# Shaping a minibinder for a Paramecium SUMO-like protein

The target is a Rad60/SUMO-like domain-containing protein from Paramecium, and the sequence used here may be a single domain of it.

Target sequence: MSKDIVCTIDYPGGDKKFRVYLDSQKTPLDLMREFQPQIVQNQNKITFYFKQVVLNPNVPFLDQNIKDEDTILMNVEAEGG

Its binding site combines an exposed strand edge, a neighboring hydrophobic patch, and a loop with accessible backbone groups. The binder is a 71-residue miniprotein.

Starting design: MYVGAHAKFKTVNGTYLYLYFEMDVDPKLSEKEIKKIAKKDAEEFVEKYFIEKYVFEELRIEKVERSKSNQ

Here is the predicted structure of the unmutated complex.
Amino acid sequence: MSKDIVCTIDYPGGDKKFRVYLDSQKTPLDLMREFQPQIVQNQNKITFYFKQVVLNPNVPFLDQNIKDEDTILMNVEAEGG
Amino acid sequence: MYVGAHAKFKTVNGTYLYLYFEMDVDPKLSEKEIKKIAKKDAEEFVEKYFIEKYVFEELRIEKVERSKSNQ
Repeated sequence: MSKDIVCTIDYPGGDKKFRVYLDSQKTPLDLMREFQPQIVQNQNKITFYFKQVVLNPNVPFLDQNIKDEDTILMNVEAEGG
Repeated sequence: MYVGAHAKFKTVNGTYLYLYFEMDVDPKLSEKEIKKIAKKDAEEFVEKYFIEKYVFEELRIEKVERSKSNQ
């Protein structure tokens, strides 16, 4: 579990980028739970993309061709703002 | 003038959030004023989207060259 990669999450809607540590088991859903407990209650939809392909929320990032130093696009579709 | 802001937060469950963003700021602003603006922006973003409980730990800024702008 100590072989994490570090990726950048690019959120253009907020003009922010942040770093996340992803281990071999972390999925997009796991990441969402760590950062956004209110998202589940508000039914916002967060989608992660890599190279214009939507990532499967139930598959670990590392099993979807994500490598160290890659940038992952985060899109938020809800009217929570 | 563009600056890069690096903000570090510690969450209530002991994990870290590292936020990086760039800002176009008035070059007449002092570093202290720039840090204050950046901190406020970072806290508002995190509070809105990520964490109800968090602890701001640190922010630093650096000058960033964006050569795409008119020079």

On the target, Lys16 through Arg19 form the edge, Tyr11, Phe18 and Phe35 contribute to the patch, and the loop runs through Phe35 and Gln36. All structures and binding effects described here are computed, with none measured in an experiment. Each variant is made from, and compared with, the parent sequence, meaning the best design so far.

## The binder's first helix and second strand

What happens with arginine in place of Lys48, in the binder's first helix, and isoleucine in place of Glu52, in the following loop? The pair is expected to hurt. Lys48 only grazes the target's Gln38, and Glu52 has no steady partner. The variant cannot be placed reliably on the target, and those sparse contacts do not explain why.

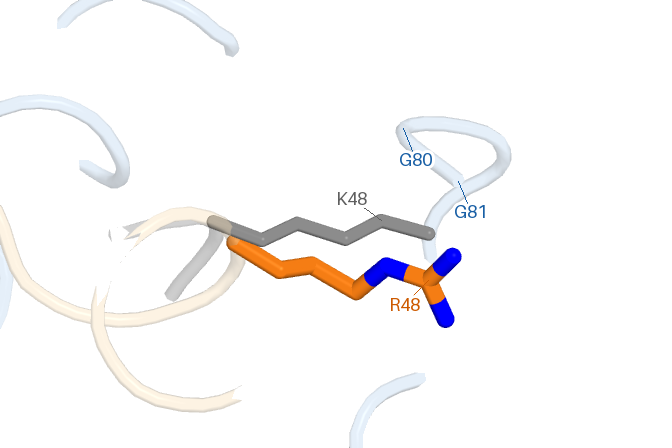
Arginine (orange) in place of Lys48 (gray), overlaid on the parent's pose, with target Gly80 and Gly81 (blue). These views use one predicted model apiece and draw its polar contacts as dashes; only those that persist from model to model count as bonds in the text.

How does the binder fare with proline in place of Tyr16, in its second strand? It is far more likely to bind, by the model, and this variant becomes the parent sequence. Tyr16 has no lasting contact, and proline merely brushes the target's Tyr21. Elsewhere, binder Tyr20 now packs against target Lys17 and binder Tyr49 hydrogen-bonds to target Tyr11, while binder Phe45 leaves target Gly14. Proline restricts backbone rotation, so it may act by settling the strand's shape.

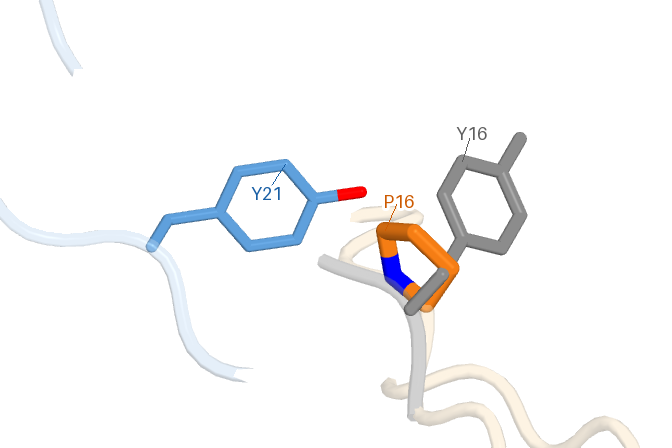
Proline in place of Tyr16, beside target Tyr21.

What about proline in place of Tyr20, further along that strand, with tyrosine in place of Phe45 in the helix? This is expected to hurt badly, and no dependable complex emerges. Binder Tyr20 makes a backbone hydrogen bond with target Lys17, and proline lacks the amide hydrogen used in strand pairing. Binder Phe45 lies against target Tyr11, Lys16 and Phe18, where an added hydroxyl may not fit. Either substitution could be responsible.

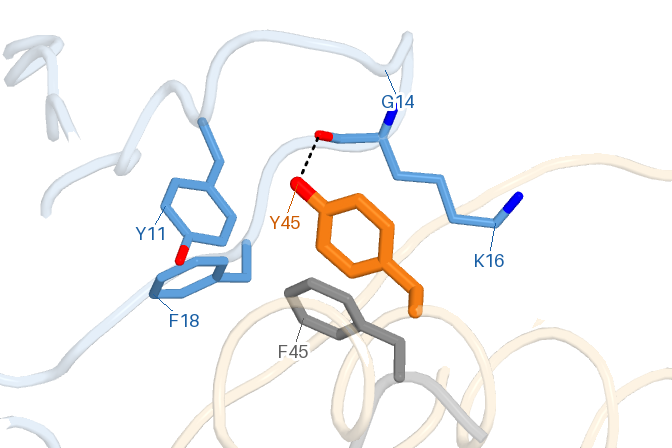
Tyrosine in place of Phe45, with target Tyr11, Gly14, Lys16 and Phe18.

## Around the hydrophobic patch

What follows from glycine in place of Glu47, in the helix, and isoleucine in place of Phe50, in the loop? Binding becomes much less likely, by the model. Both original residues hydrogen-bond through their backbones to target Gln36, and both bonds disappear. Isoleucine keeps the ring's partners, target Phe18 and Phe35, and adds Met74, but the binder shifts, gaining bonds to target Glu34 while losing packing along the strand edge. A looser helix or the missing ring could underlie the shift.

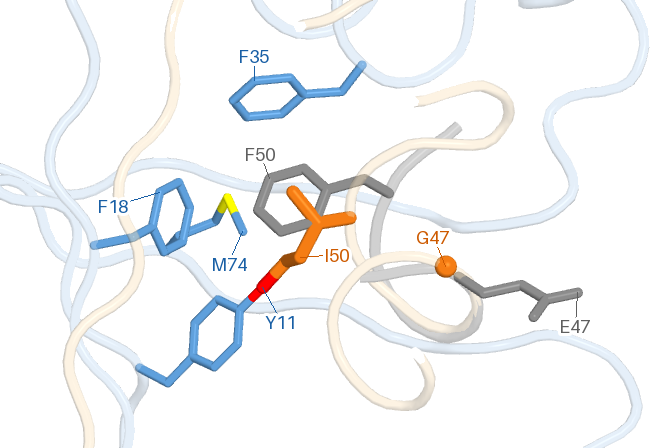
Isoleucine in place of Phe50 and glycine in place of Glu47, with target Tyr11, Phe18, Phe35 and Met74.

How do histidine in place of Tyr20 and valine in place of Phe45 compare with the parent sequence? They are expected to hurt greatly, leaving the binder's position uncertain. Histidine offers less surface than tyrosine to target Lys17, and valine is probably too short to span target Tyr11, Lys16 and Phe18. Their effects cannot be separated here.

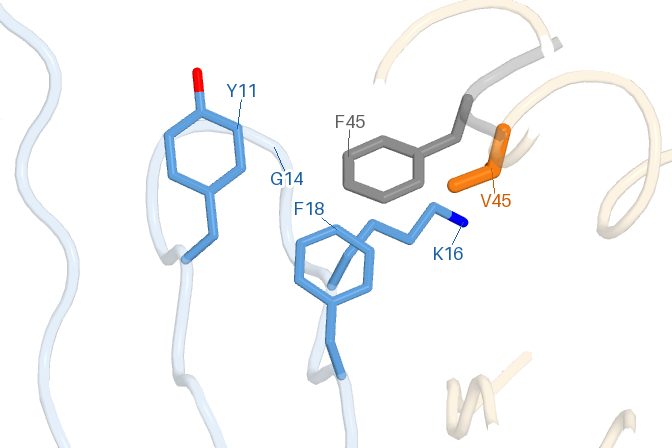
Valine in place of Phe45, with target Tyr11, Gly14, Lys16 and Phe18.

What does arginine in place of Glu47 do by itself? It makes the design far less likely to bind, by the model. The backbone bond to target Gln36 survives, although binder Tyr20 stops packing against target Lys17. The charge reversal may matter, but the local contacts do not account for so large an effect.

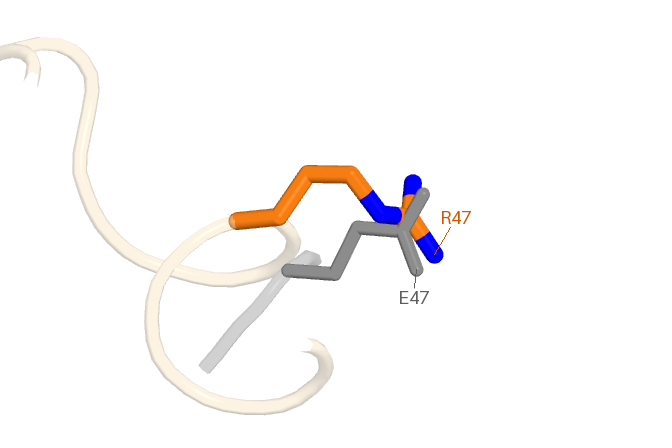
Arginine in place of the binder's Glu47.

## The strand edge and the target's loop

Does phenylalanine in place of Tyr18, in the second strand, alter the prediction? Binding is about as likely as before, by the model, and the parent sequence stays. Either residue pairs with the backbone of target Arg19 and packs against it, suggesting that the hydroxyl is dispensable.

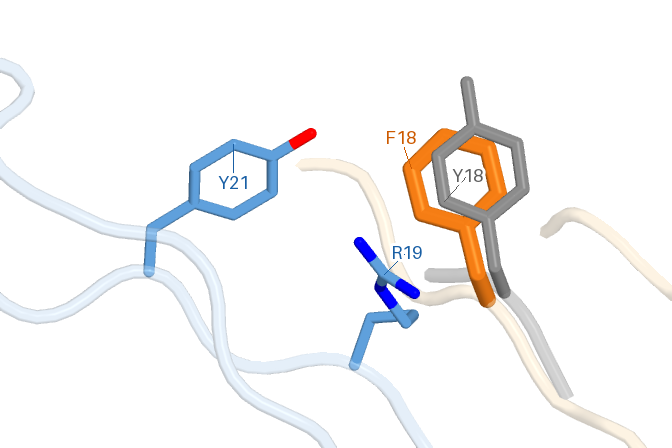
Phenylalanine in place of Tyr18, near target Arg19 and Tyr21.

What comes of methionine in place of Tyr49, at the helix's end, with arginine in place of Ile51, in the loop? Together they are expected to help, and both enter the parent sequence. Methionine gives up tyrosine's hydrogen bond to target Tyr11 but keeps the packing against Tyr11 and Ile39 and the backbone bond with Gln36. Its flexible, nonpolar chain also reaches target Phe18, Phe35 and Met74.

Arginine retains most of isoleucine's contacts, including the backbone bond with target Glu34, and adds hydrogen bonds to the backbone of target Arg33 and Phe35. Binder Phe45 also regains target Gly14. Fuller packing and added polar bonds are both plausible causes, so neither substitution takes sole credit.

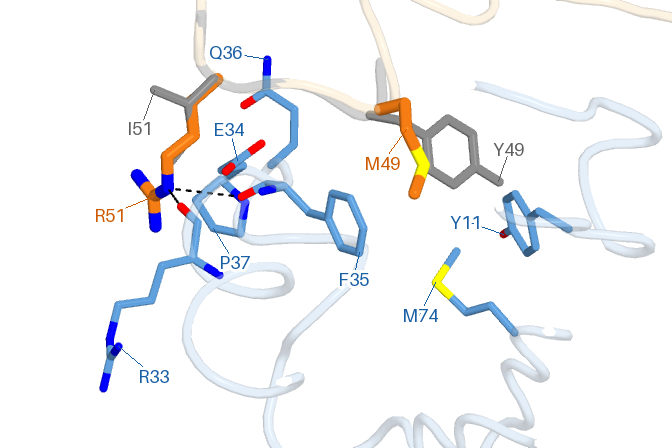
Methionine in place of Tyr49 and arginine in place of Ile51, with target Tyr11, Arg33 through Pro37, and Met74.

How does the second strand respond to tryptophan in place of Leu17 and aspartate in place of Leu19? The variant is much less likely to bind, by the model, and has no trustworthy placement. Both leucines lightly touch the target's strand around Phe18. Tryptophan might crowd that space, while aspartate would bring a charge near nonpolar surface and generally suits strands poorly.

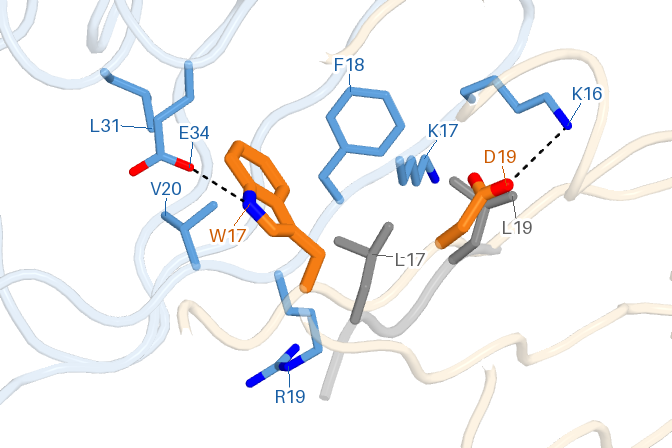
Tryptophan in place of Leu17 and aspartate in place of Leu19, with target Lys16 through Val20, Leu31 and Glu34.

## Around the target's Lys16 and Gln36

What is the effect of leucine in place of Phe45 alone? It is expected to hurt severely, with no convincing bound arrangement. In the parent sequence, this helix residue touches target Tyr11, Gly14, Lys16 and Phe18. Leucine is also hydrophobic, so the ring's size and flat shape seem to matter.

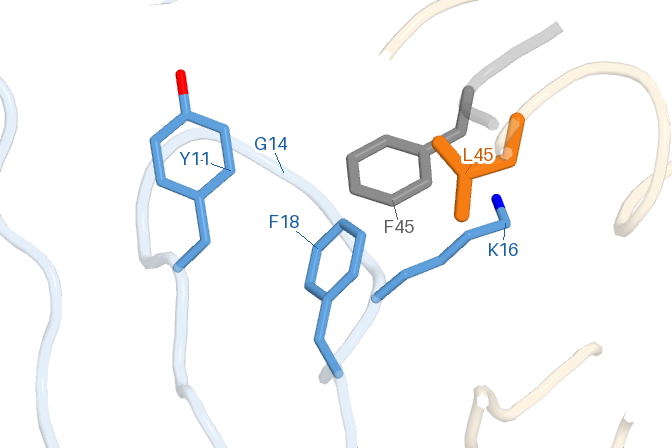
Leucine in place of Phe45, with target Tyr11, Gly14, Lys16 and Phe18.

And arginine in place of Leu19 with leucine in place of Phe21, both in the second strand? By the model, binding is far less likely, and the complex is poorly defined. Leu19 skims target Lys16 through Phe18, while the binder's Phe21 rests on that same lysine. Arginine could repel it, and leucine could cover it less well.

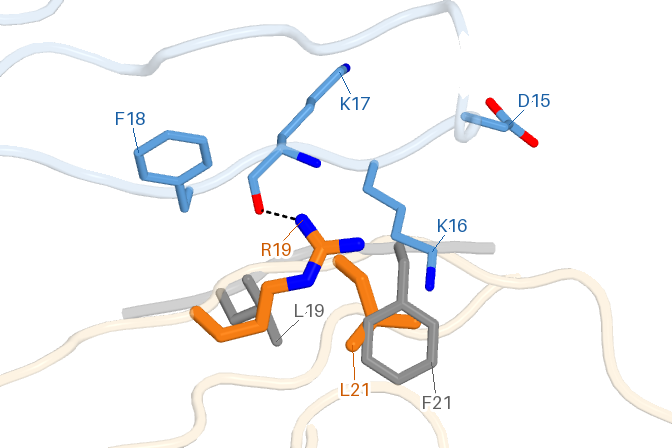
Arginine in place of Leu19 and leucine in place of Phe21, with target Asp15 through Phe18.

Back in the helix, what does leucine in place of Glu47 bring? It is expected to make little difference and is not kept. The backbone bond to target Gln36 persists. The negative charge thus appears unnecessary, and arginine's earlier penalty probably reflects something arginine adds, such as positive charge.

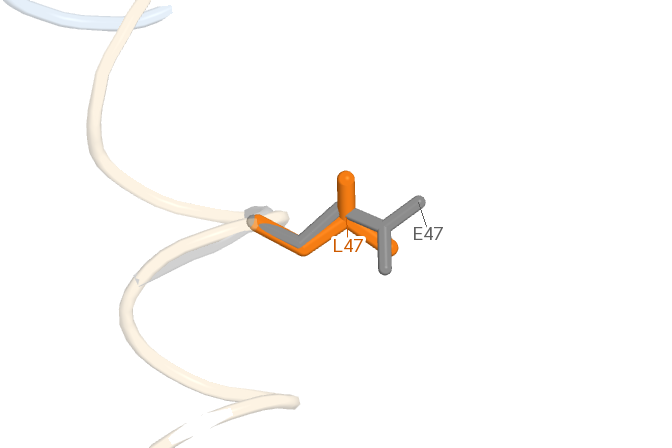
Leucine in place of the binder's Glu47.

What if leucine in place of Phe21 is the only substitution? This is expected to hurt a great deal. Leucine still packs against target Lys16, while binder Phe45 loses target Gly14. That small change hardly explains the outcome, though the larger ring may support the binder's own packing between strand and helix.

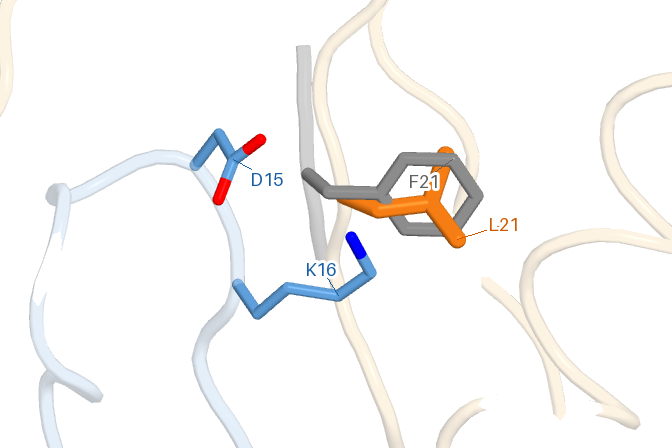
Leucine in place of Phe21, beside target Asp15 and Lys16.

Where do leucine in place of Tyr2, in the first strand, and aspartate in place of Lys48, in the helix, leave the design? It is about equally likely to bind, by the model, so neither is carried forward. Position 2 makes no steady target contact either way. Aspartate trades lysine's glancing contacts for a backbone hydrogen bond to target Gln38. Binder Pro16 settles against target Tyr21, and binder Phe45 loses target Gly14, so that loss need not be costly.

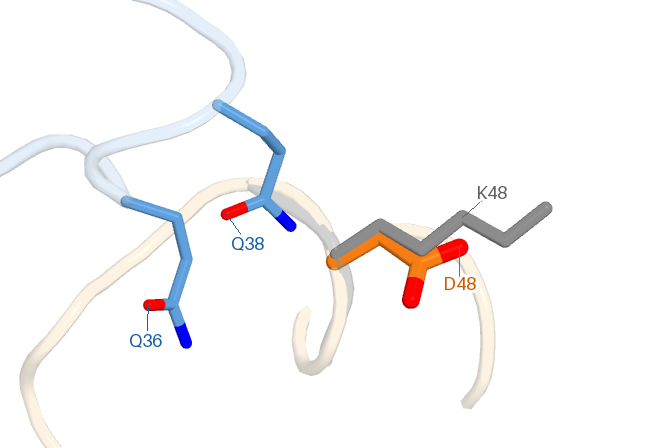
Aspartate in place of Lys48, near target Gln36 and Gln38.

## Nonpolar and charged contacts of the helix and loop

What happens with alanine in place of Phe50, in the binder's loop? The substitution is expected to hurt sharply. Phenylalanine packs against target Phe18 and Phe35 and bonds through its backbone to Gln36, whereas alanine just grazes target Glu34. Binder Arg51 also loses its bond to target Phe35, suggesting that the ring helps anchor the loop.

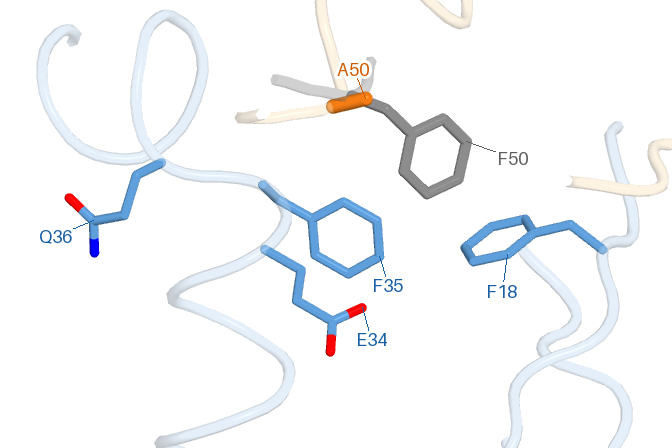
Alanine in place of Phe50, with target Phe18, Glu34, Phe35 and Gln36.

How about arginine in place of Leu19, in the strand, with lysine in place of Phe45, in the helix? The design is far less likely to bind, by the model, and finds no reliable position. Both original side chains are nonpolar and lie by target Lys16 and Phe18. Positive charges there probably face both repulsion and the cost of leaving water.

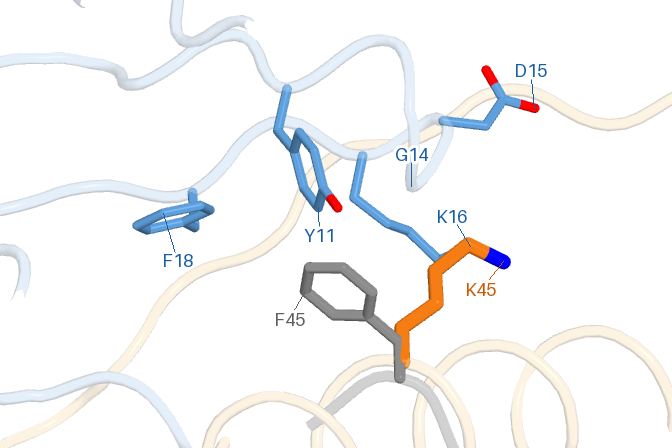
Lysine in place of Phe45, overlaid on the parent's pose, with target Tyr11, Gly14, Asp15, Lys16 and Phe18.

What does lysine in place of Asp41, earlier in the helix, change? It is expected to hurt heavily. Aspartate forms a salt bridge with target Lys16, while the new lysine finds no steady partner, and binder Tyr20 and Phe45 lose some packing. Turning an attraction into a repulsion is the likely cause.

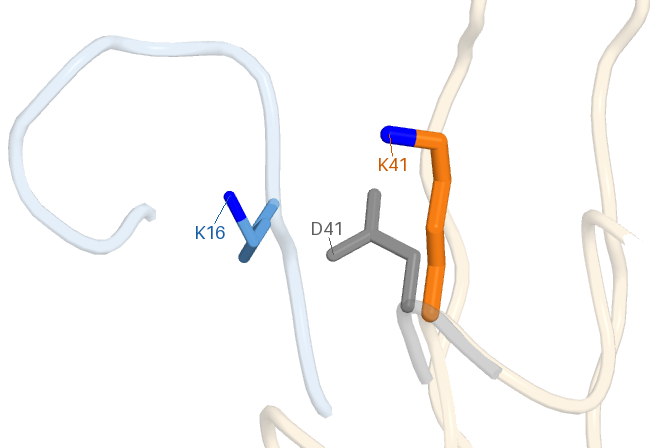
Lysine in place of Asp41, with target Lys16.

How does the loop fare with histidine in place of Phe50? Binding is much less likely, by the model, and the binder's placement becomes doubtful. Histidine is aromatic but smaller and more polar, so it presumably suits target Phe18 and Phe35 less well than phenylalanine does.

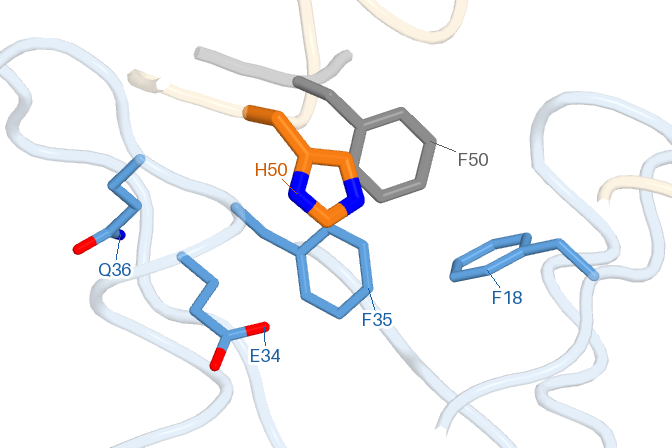
Histidine in place of Phe50, with target Phe18, Glu34, Phe35 and Gln36.

## The whole interface

The best design carries proline in place of Tyr16, methionine in place of Tyr49 and arginine in place of Ile51. It is far more likely to bind than the starting design, by the model, and its interface is predicted with confidence.

Final sequence: MYVGAHAKFKTVNGTPLYLYFEMDVDPKLSEKEIKKIAKKDAEEFVEKMFREKYVFEELRIEKVERSKSNQ

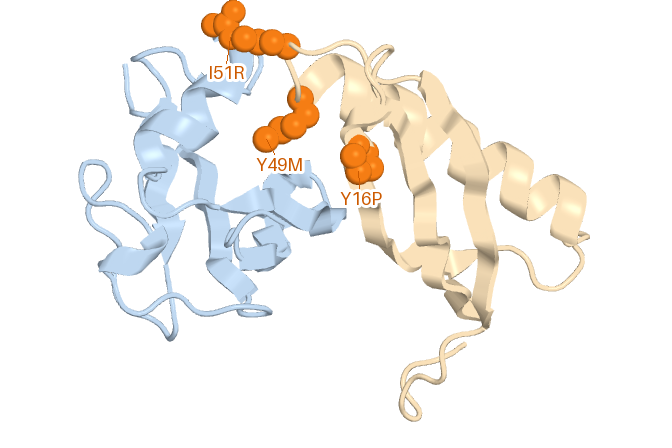
The final complex, with the target pale blue, the binder pale orange, and the substituted side chains as orange spheres.

The predictions favor a binder strand whose positions 18 and 20 pair with the backbone of target Arg19 and Lys17. Tyrosine or phenylalanine serves at 18, tyrosine remains at 20, and proline is preferred over tyrosine at 16. Around target Lys16, they favor aspartate at binder position 41 and phenylalanines at 21 and 45. The target's patch and loop are best met by phenylalanine at 50, flanked by methionine at 49 and arginine at 51, two residues tested only as a pair.

The predictions argue against smaller side chains at binder positions 21, 45 and 50, a polar ring at 50, and positive charge at 41 or 47. Charge at 19, bulk at 17 and proline at 20 also look risky, although that evidence comes only from combined substitutions.